# Fitting a minibinder to a Mesorhizobium carrier domain

The binder covers a mostly helical surface on a carrier domain-containing protein from Mesorhizobium. That surface has an acidic patch surrounding a serine and a leucine, a tyrosine and a tryptophan beside more aspartates, and a largely hydrophobic stretch near the C-terminus of the chain shown.

Target sequence, possibly just one domain of the protein: MTLLEIEQLVLKTLNALVAEKVEVSMTTRMRDLGLDSLDYNELATAIESRLGWFVDDYKLWQYESVRHVADAVASQELRTAEPPAVRQLLE

Starting minibinder, 91 residues: SRLREAEVIAYVYDQEGREQIFRITAPYPVGSSKKEVIRAALKKLAKLLGTDEDNYPVLLELDYIDANGERRFIEHGLTLPRQDVIAWKRQ

Structures and outcomes here are computed, not measured, with each effect drawn from a comparison of predicted interfaces. Every mutation is made on the best design so far, the incumbent, and judged against it.

## Strands 3 and 4 of the binder

The first design carries P57R, in strand 3, where the proline has no steady contact with the target. It ranks better and becomes the incumbent. The arginine only grazes target Asp56 and Val86. Elsewhere, binder Asp54 gains a hydrogen bond to target Tyr58, while binder Pro81 leaves target Ser37. A positive charge near the target's aspartates is a plausible benefit.

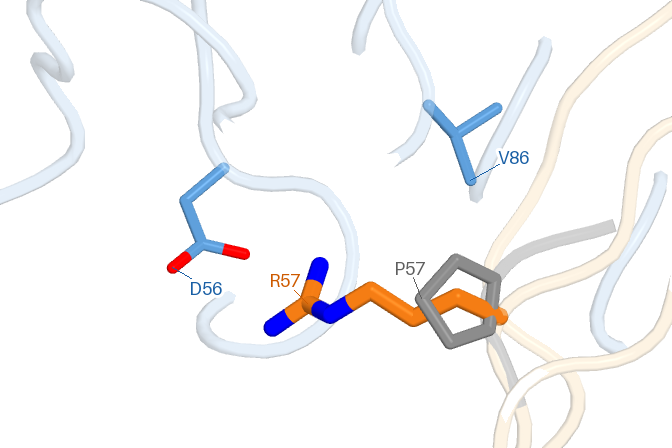
P57R beside target Asp56 and Val86, with the old side chain in gray, the new one in orange and target residues in blue. Throughout, dashed lines are the polar contacts of just the one model drawn; the text counts only contacts that most of the models share.

T79S changes a strand 4 threonine that hydrogen-bonds to target Asp57 through both backbone and side chain, and rests against target Tyr58. Computed binding goes up sharply, and the mutation is kept. Serine makes the same contacts, and the bond from binder Asp54 disappears, so the contacts do not explain the gain. Perhaps losing the methyl group lets the strand settle more comfortably.

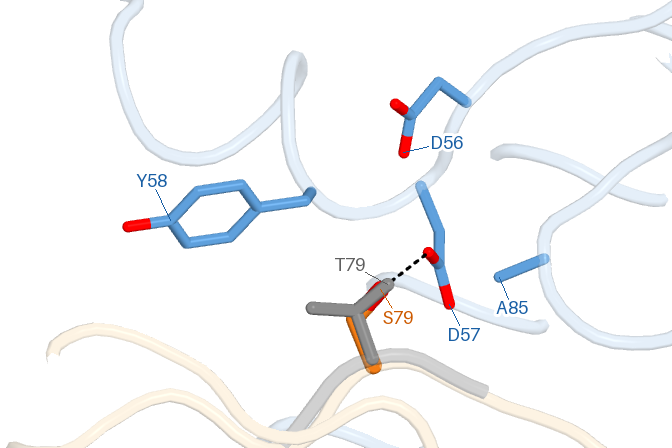
T79S with target Asp56, Asp57, Tyr58 and Ala85.

On the same strand, G77A replaces a glycine whose only contact is a backbone hydrogen bond to target Asn41. This design is predicted to bind better and takes over as incumbent. Alanine keeps the bond and nestles against target Val86, Arg87 and Leu90, while binder Arg57 now reaches target Pro84. The added methyl probably fills a small hydrophobic gap.

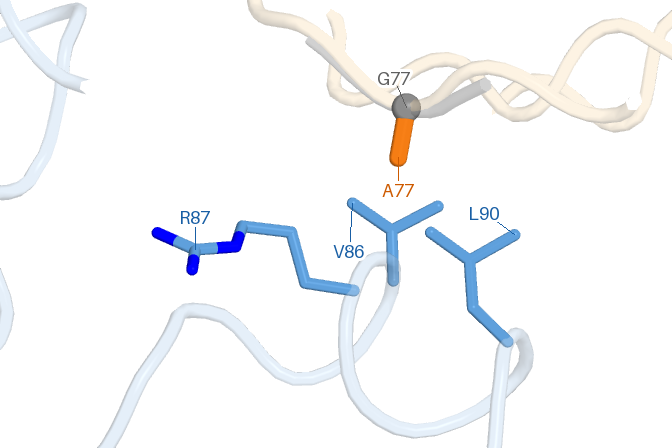
G77A with target Val86, Arg87 and Leu90.

S79R revisits the binder serine that bonds to target Asp57 and lies against target Tyr58. The design ranks far worse, so serine stays. Arginine forms a salt bridge with target Asp56 and touches target Tyr58 and Trp61, but gives up the hydrogen bonds to Asp57. Binder Arg57 also loses the salt bridges it has by now formed with target Asp56 and Asp57. The long side chain seems to disrupt a polar network that suits a small hydroxyl residue.

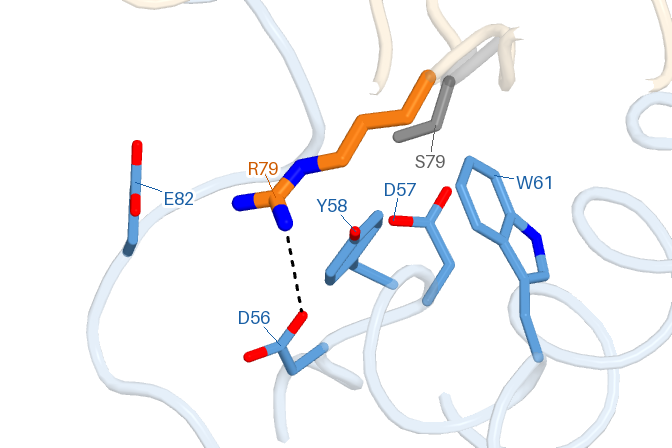
S79R with target Asp56, Asp57, Tyr58 and Trp61.

R57N exchanges the binder arginine that pairs with target Asp56 and Asp57 and lies along target Pro84 and Val86. Predicted binding is weaker, and the mutation is dropped. Asparagine retains only the Val86 contact, and binder Tyr13, Leu59 and Glu75 lose contacts with the target's C-terminal helix. Like the original proline, it lacks the reach and charge that probably make arginine useful here.

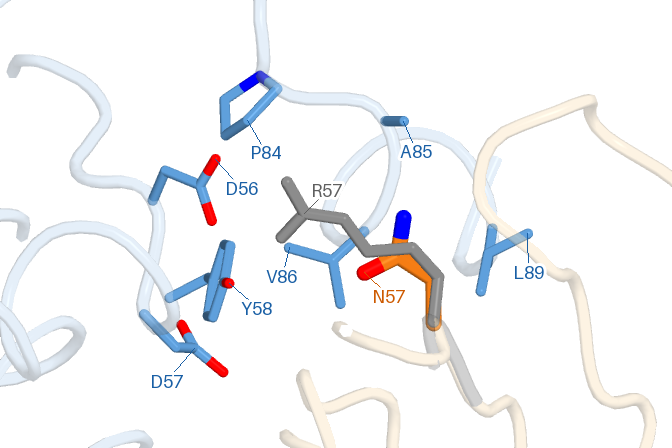
R57N with target Asp56, Asp57, Pro84, Val86 and their neighbours.

## Along strand 4, from target Ser37 to Leu90

Binder Leu78 sits against target Ser37, Leu38 and Asn41, and L78W puts an indole there. Computed binding goes down steeply, leaving the incumbent in place. Tryptophan keeps those neighbours and even adds a hydrogen bond to Ser37, but binder Arg57 loses its salt bridges and binder Tyr13 comes off target Val86. Accommodating the large ring apparently costs contacts elsewhere.

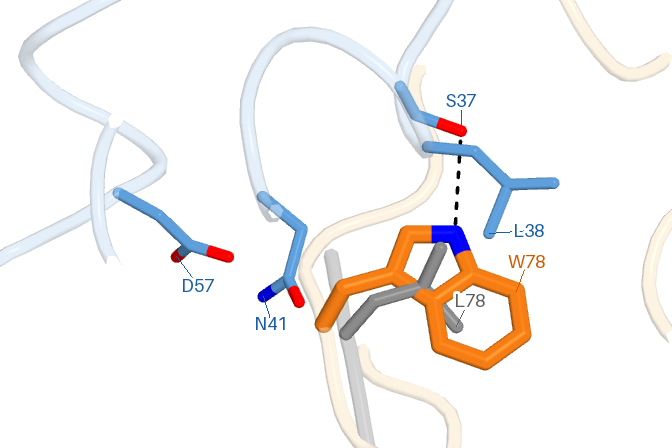
L78W with target Ser37, Leu38, Asn41 and Asp57.

E75Y alters a binder glutamate that leans on target Leu90. The design ranks about the same and is not adopted. Tyrosine touches that leucine too, while binder Ala77 loses its contact with it. The ring may simply trade one bit of packing for another.

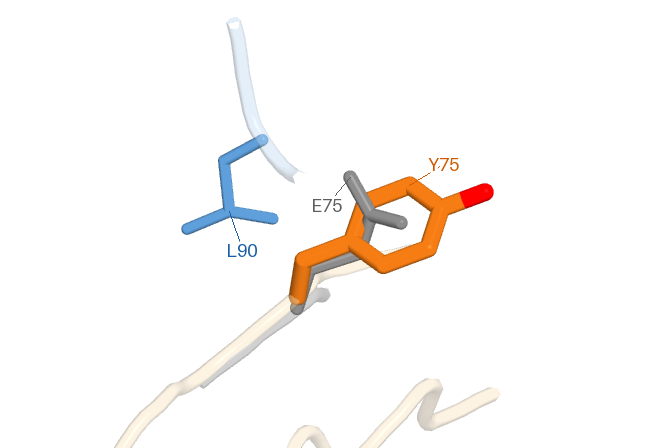
E75Y with target Leu90.

Next comes L80Q, at a binder leucine that only brushes target Ser37. The mutation is expected to reduce affinity greatly and is discarded. Glutamine gains a hydrogen bond to Ser37, yet binder Arg57 loses its bridge to target Asp57 and its contact with target Pro84, and binder Glu75 leaves target Leu90. The leucine may support the binder's own structure, which would make it important despite so little direct contact.

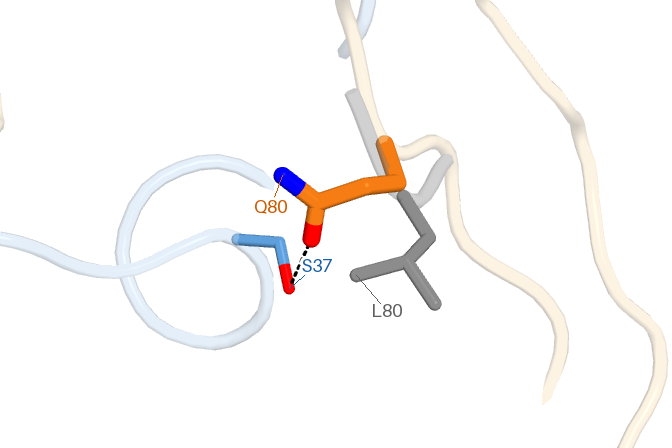
L80Q with target Ser37.

## Helix 1 and the loop before strand 3

In the binder's first helix, K35I replaces a lysine that touches target Leu38 and Glu42 and forms salt bridges with target Asp39 and Glu42. Predicted binding is essentially unchanged, and the incumbent keeps its lysine. Isoleucine still lies against Leu38 and Glu42, without the bridges. Binder Asp84 gains contact with target Ser37 but also sits near the like charge of target Asp36. The lysine's bridges may be worth little on balance, as is common for ion pairs exposed to water.

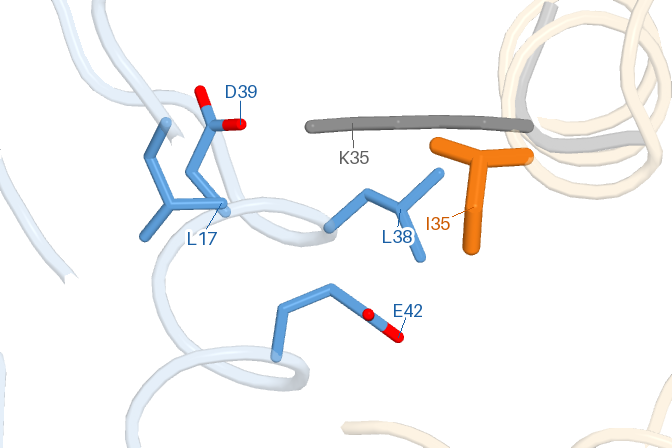
K35I with target Leu17, Leu38, Asp39 and Glu42.

D54S changes a binder loop aspartate that makes only glancing contact with target Tyr58. This design is predicted to bind much worse and is set aside. Serine has no steady target contact, and binder Arg57 loses its bridge to target Asp57. Direct contacts hardly account for so large a drop, though the aspartate might help position the loop and the nearby arginine.

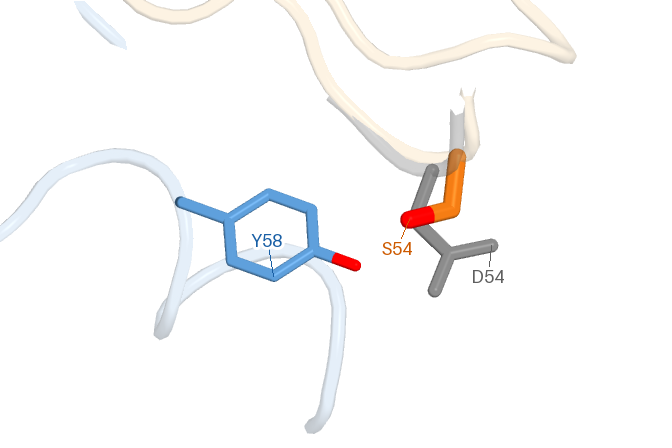
D54S with target Tyr58.

## Around target Leu38 and Asn41

L78Y returns to the binder leucine nestled among target Ser37, Leu38 and Asn41. It ranks far worse, so leucine remains. Tyrosine touches only Asn41, the binder shifts on the target, and binder Leu59, Glu75 and Ala77 lose contacts at target Leu89 or Leu90. Together with the tryptophan result, this suggests a site that fits leucine but cannot easily take a large aromatic ring.

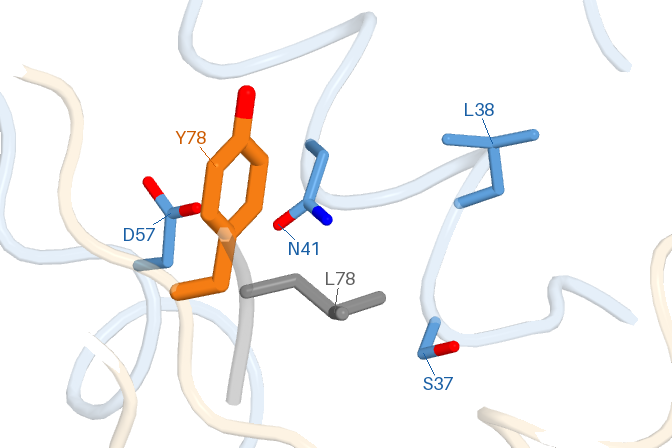
L78Y with target Ser37, Leu38, Asn41 and Asp57.

H76I swaps out a strand 4 histidine that hydrogen-bonds to target Asn41. Computed binding holds roughly level, and the incumbent stands. Isoleucine just skims target Leu38 and Asn41. Binder Ser79 gains a backbone hydrogen bond to target Ser37, while binder Lys35 loses its bridge to target Asp39 and binder Leu78 leaves target Leu38. The gains and losses may cancel.

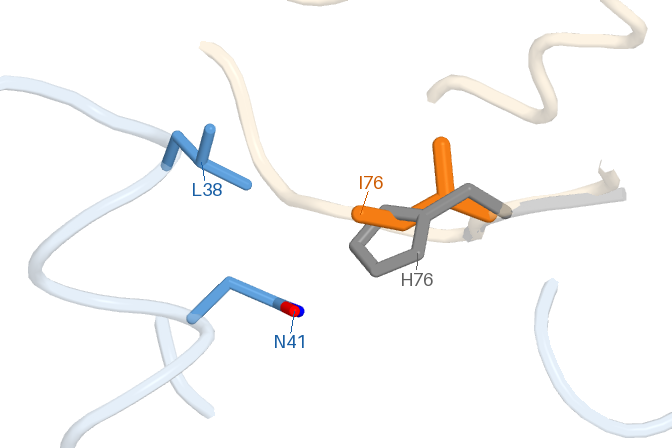
H76I with target Leu38 and Asn41.

Binder Arg39, in helix 1, forms salt bridges with target Asp36 and Asp39, and R39H substitutes a histidine. Predicted binding is weaker, so the mutation goes no further. Histidine hydrogen-bonds to Asp36 and touches target Leu38, but makes no salt bridge. Binder Asp84 ends up near target Asp36, and binder Ala77 loses target Leu90. A shorter, mostly neutral side chain probably compensates poorly for this cluster of negative charge.

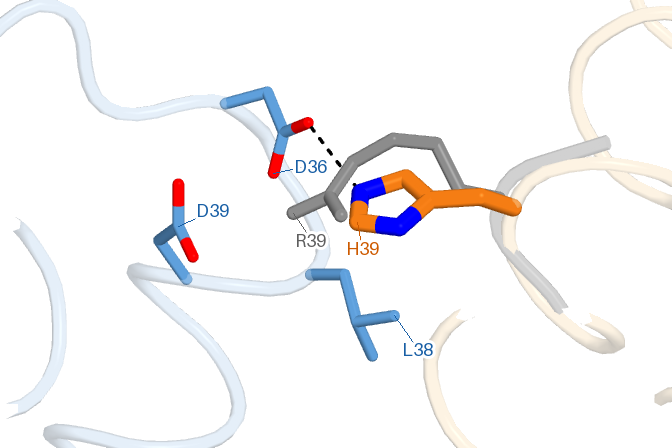
R39H with target Asp36, Leu38 and Asp39.

## The target's C-terminal helix and acidic patch

A77F replaces the binder alanine that contacts target Val86, Arg87 and Leu90 and bonds through its backbone to target Asn41. The design ranks worse, and alanine is retained. Phenylalanine preserves the backbone bond but loses the packing against the helix. Glycine seems too small to fill this space and phenylalanine too large to enter it.

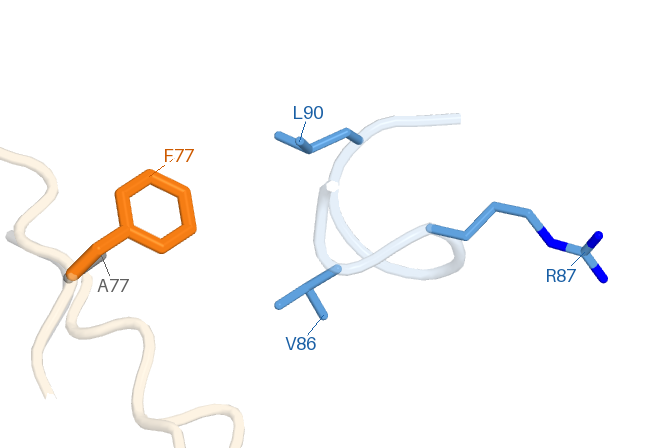
A77F with target Val86, Arg87 and Leu90.

R39K puts lysine in place of the binder arginine paired with target Asp36 and Asp39. Computed binding goes down a long way, and arginine stays. Lysine bridges to Asp36 and touches target Leu38, but no longer pairs with Asp39. Histidine loses that pairing too, so arginine's broad guanidinium group may be what spans the two aspartates. The contacts leave it unclear why lysine, despite its charge, suffers the larger drop.

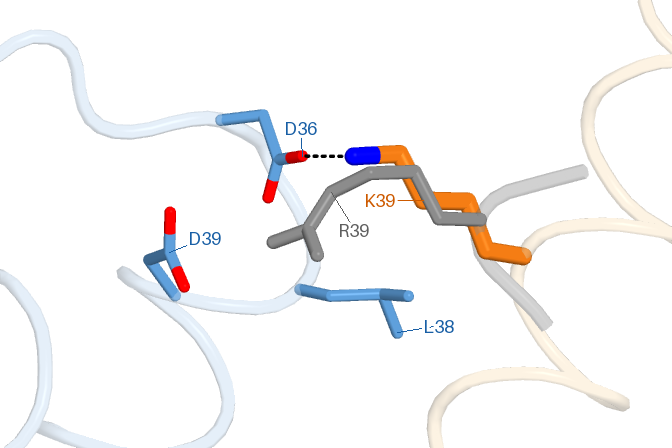
R39K with target Asp36, Leu38 and Asp39.

V58Q changes a strand 3 valine that lightly touches target Val86. It is expected to reduce affinity substantially and is not carried forward. The binder can no longer be placed reliably on the target, so there are no new contacts to interpret. Valine favors strands and may stabilize this part of the fold, although that is only an inference.

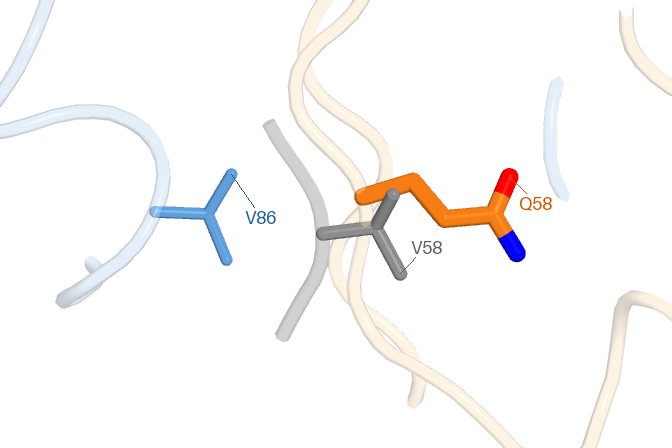
V58Q with target Val86.

## The interface as a whole

The best design combines P57R/G77A/T79S. It ranks far better than the starting binder, and its interface is predicted with confidence.

Final sequence: SRLREAEVIAYVYDQEGREQIFRITAPYPVGSSKKEVIRAALKKLAKLLGTDEDNYRVLLELDYIDANGERRFIEHALSLPRQDVIAWKRQ

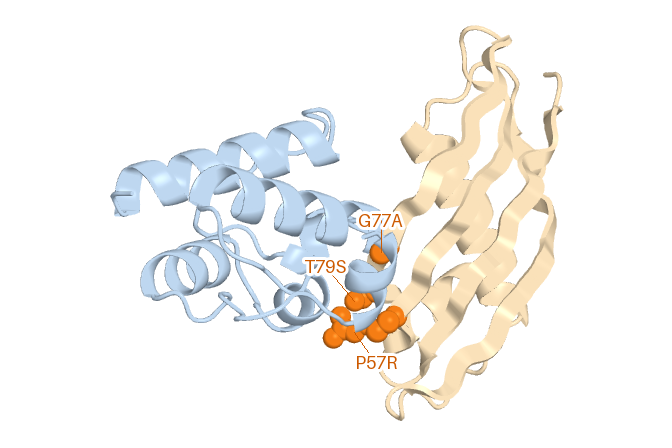
The final complex, with the target in pale blue, the binder in pale orange and the side chains changed by P57R/G77A/T79S as orange spheres.

The predictions favor a closely fitted strand 4 with modest side chains. That means alanine at binder position 77 against target Val86, Arg87 and Leu90, leucine at 78 against target Ser37, Leu38 and Asn41, and serine at 79 bonded to target Asp57. They also favor arginine at binder position 39 for target Asp36 and Asp39, and at binder position 57 for target Asp56 and Asp57. Binder Tyr13 and Leu59 cover the target's C-terminal helix, and binder Pro81, Gln83 and Asp84 meet target Trp61, though no mutation tests their importance.

Binder positions 35, 75 and 76 each tolerate the one substitution tried, without gain. For predicted affinity, avoid large aromatics at 77 and 78, arginine at 79, and shorter replacements for Arg39 or Arg57. The predictions also favor keeping binder Asp54, Val58 and Leu80, which scarcely touch the target but may hold the contacting residues in place.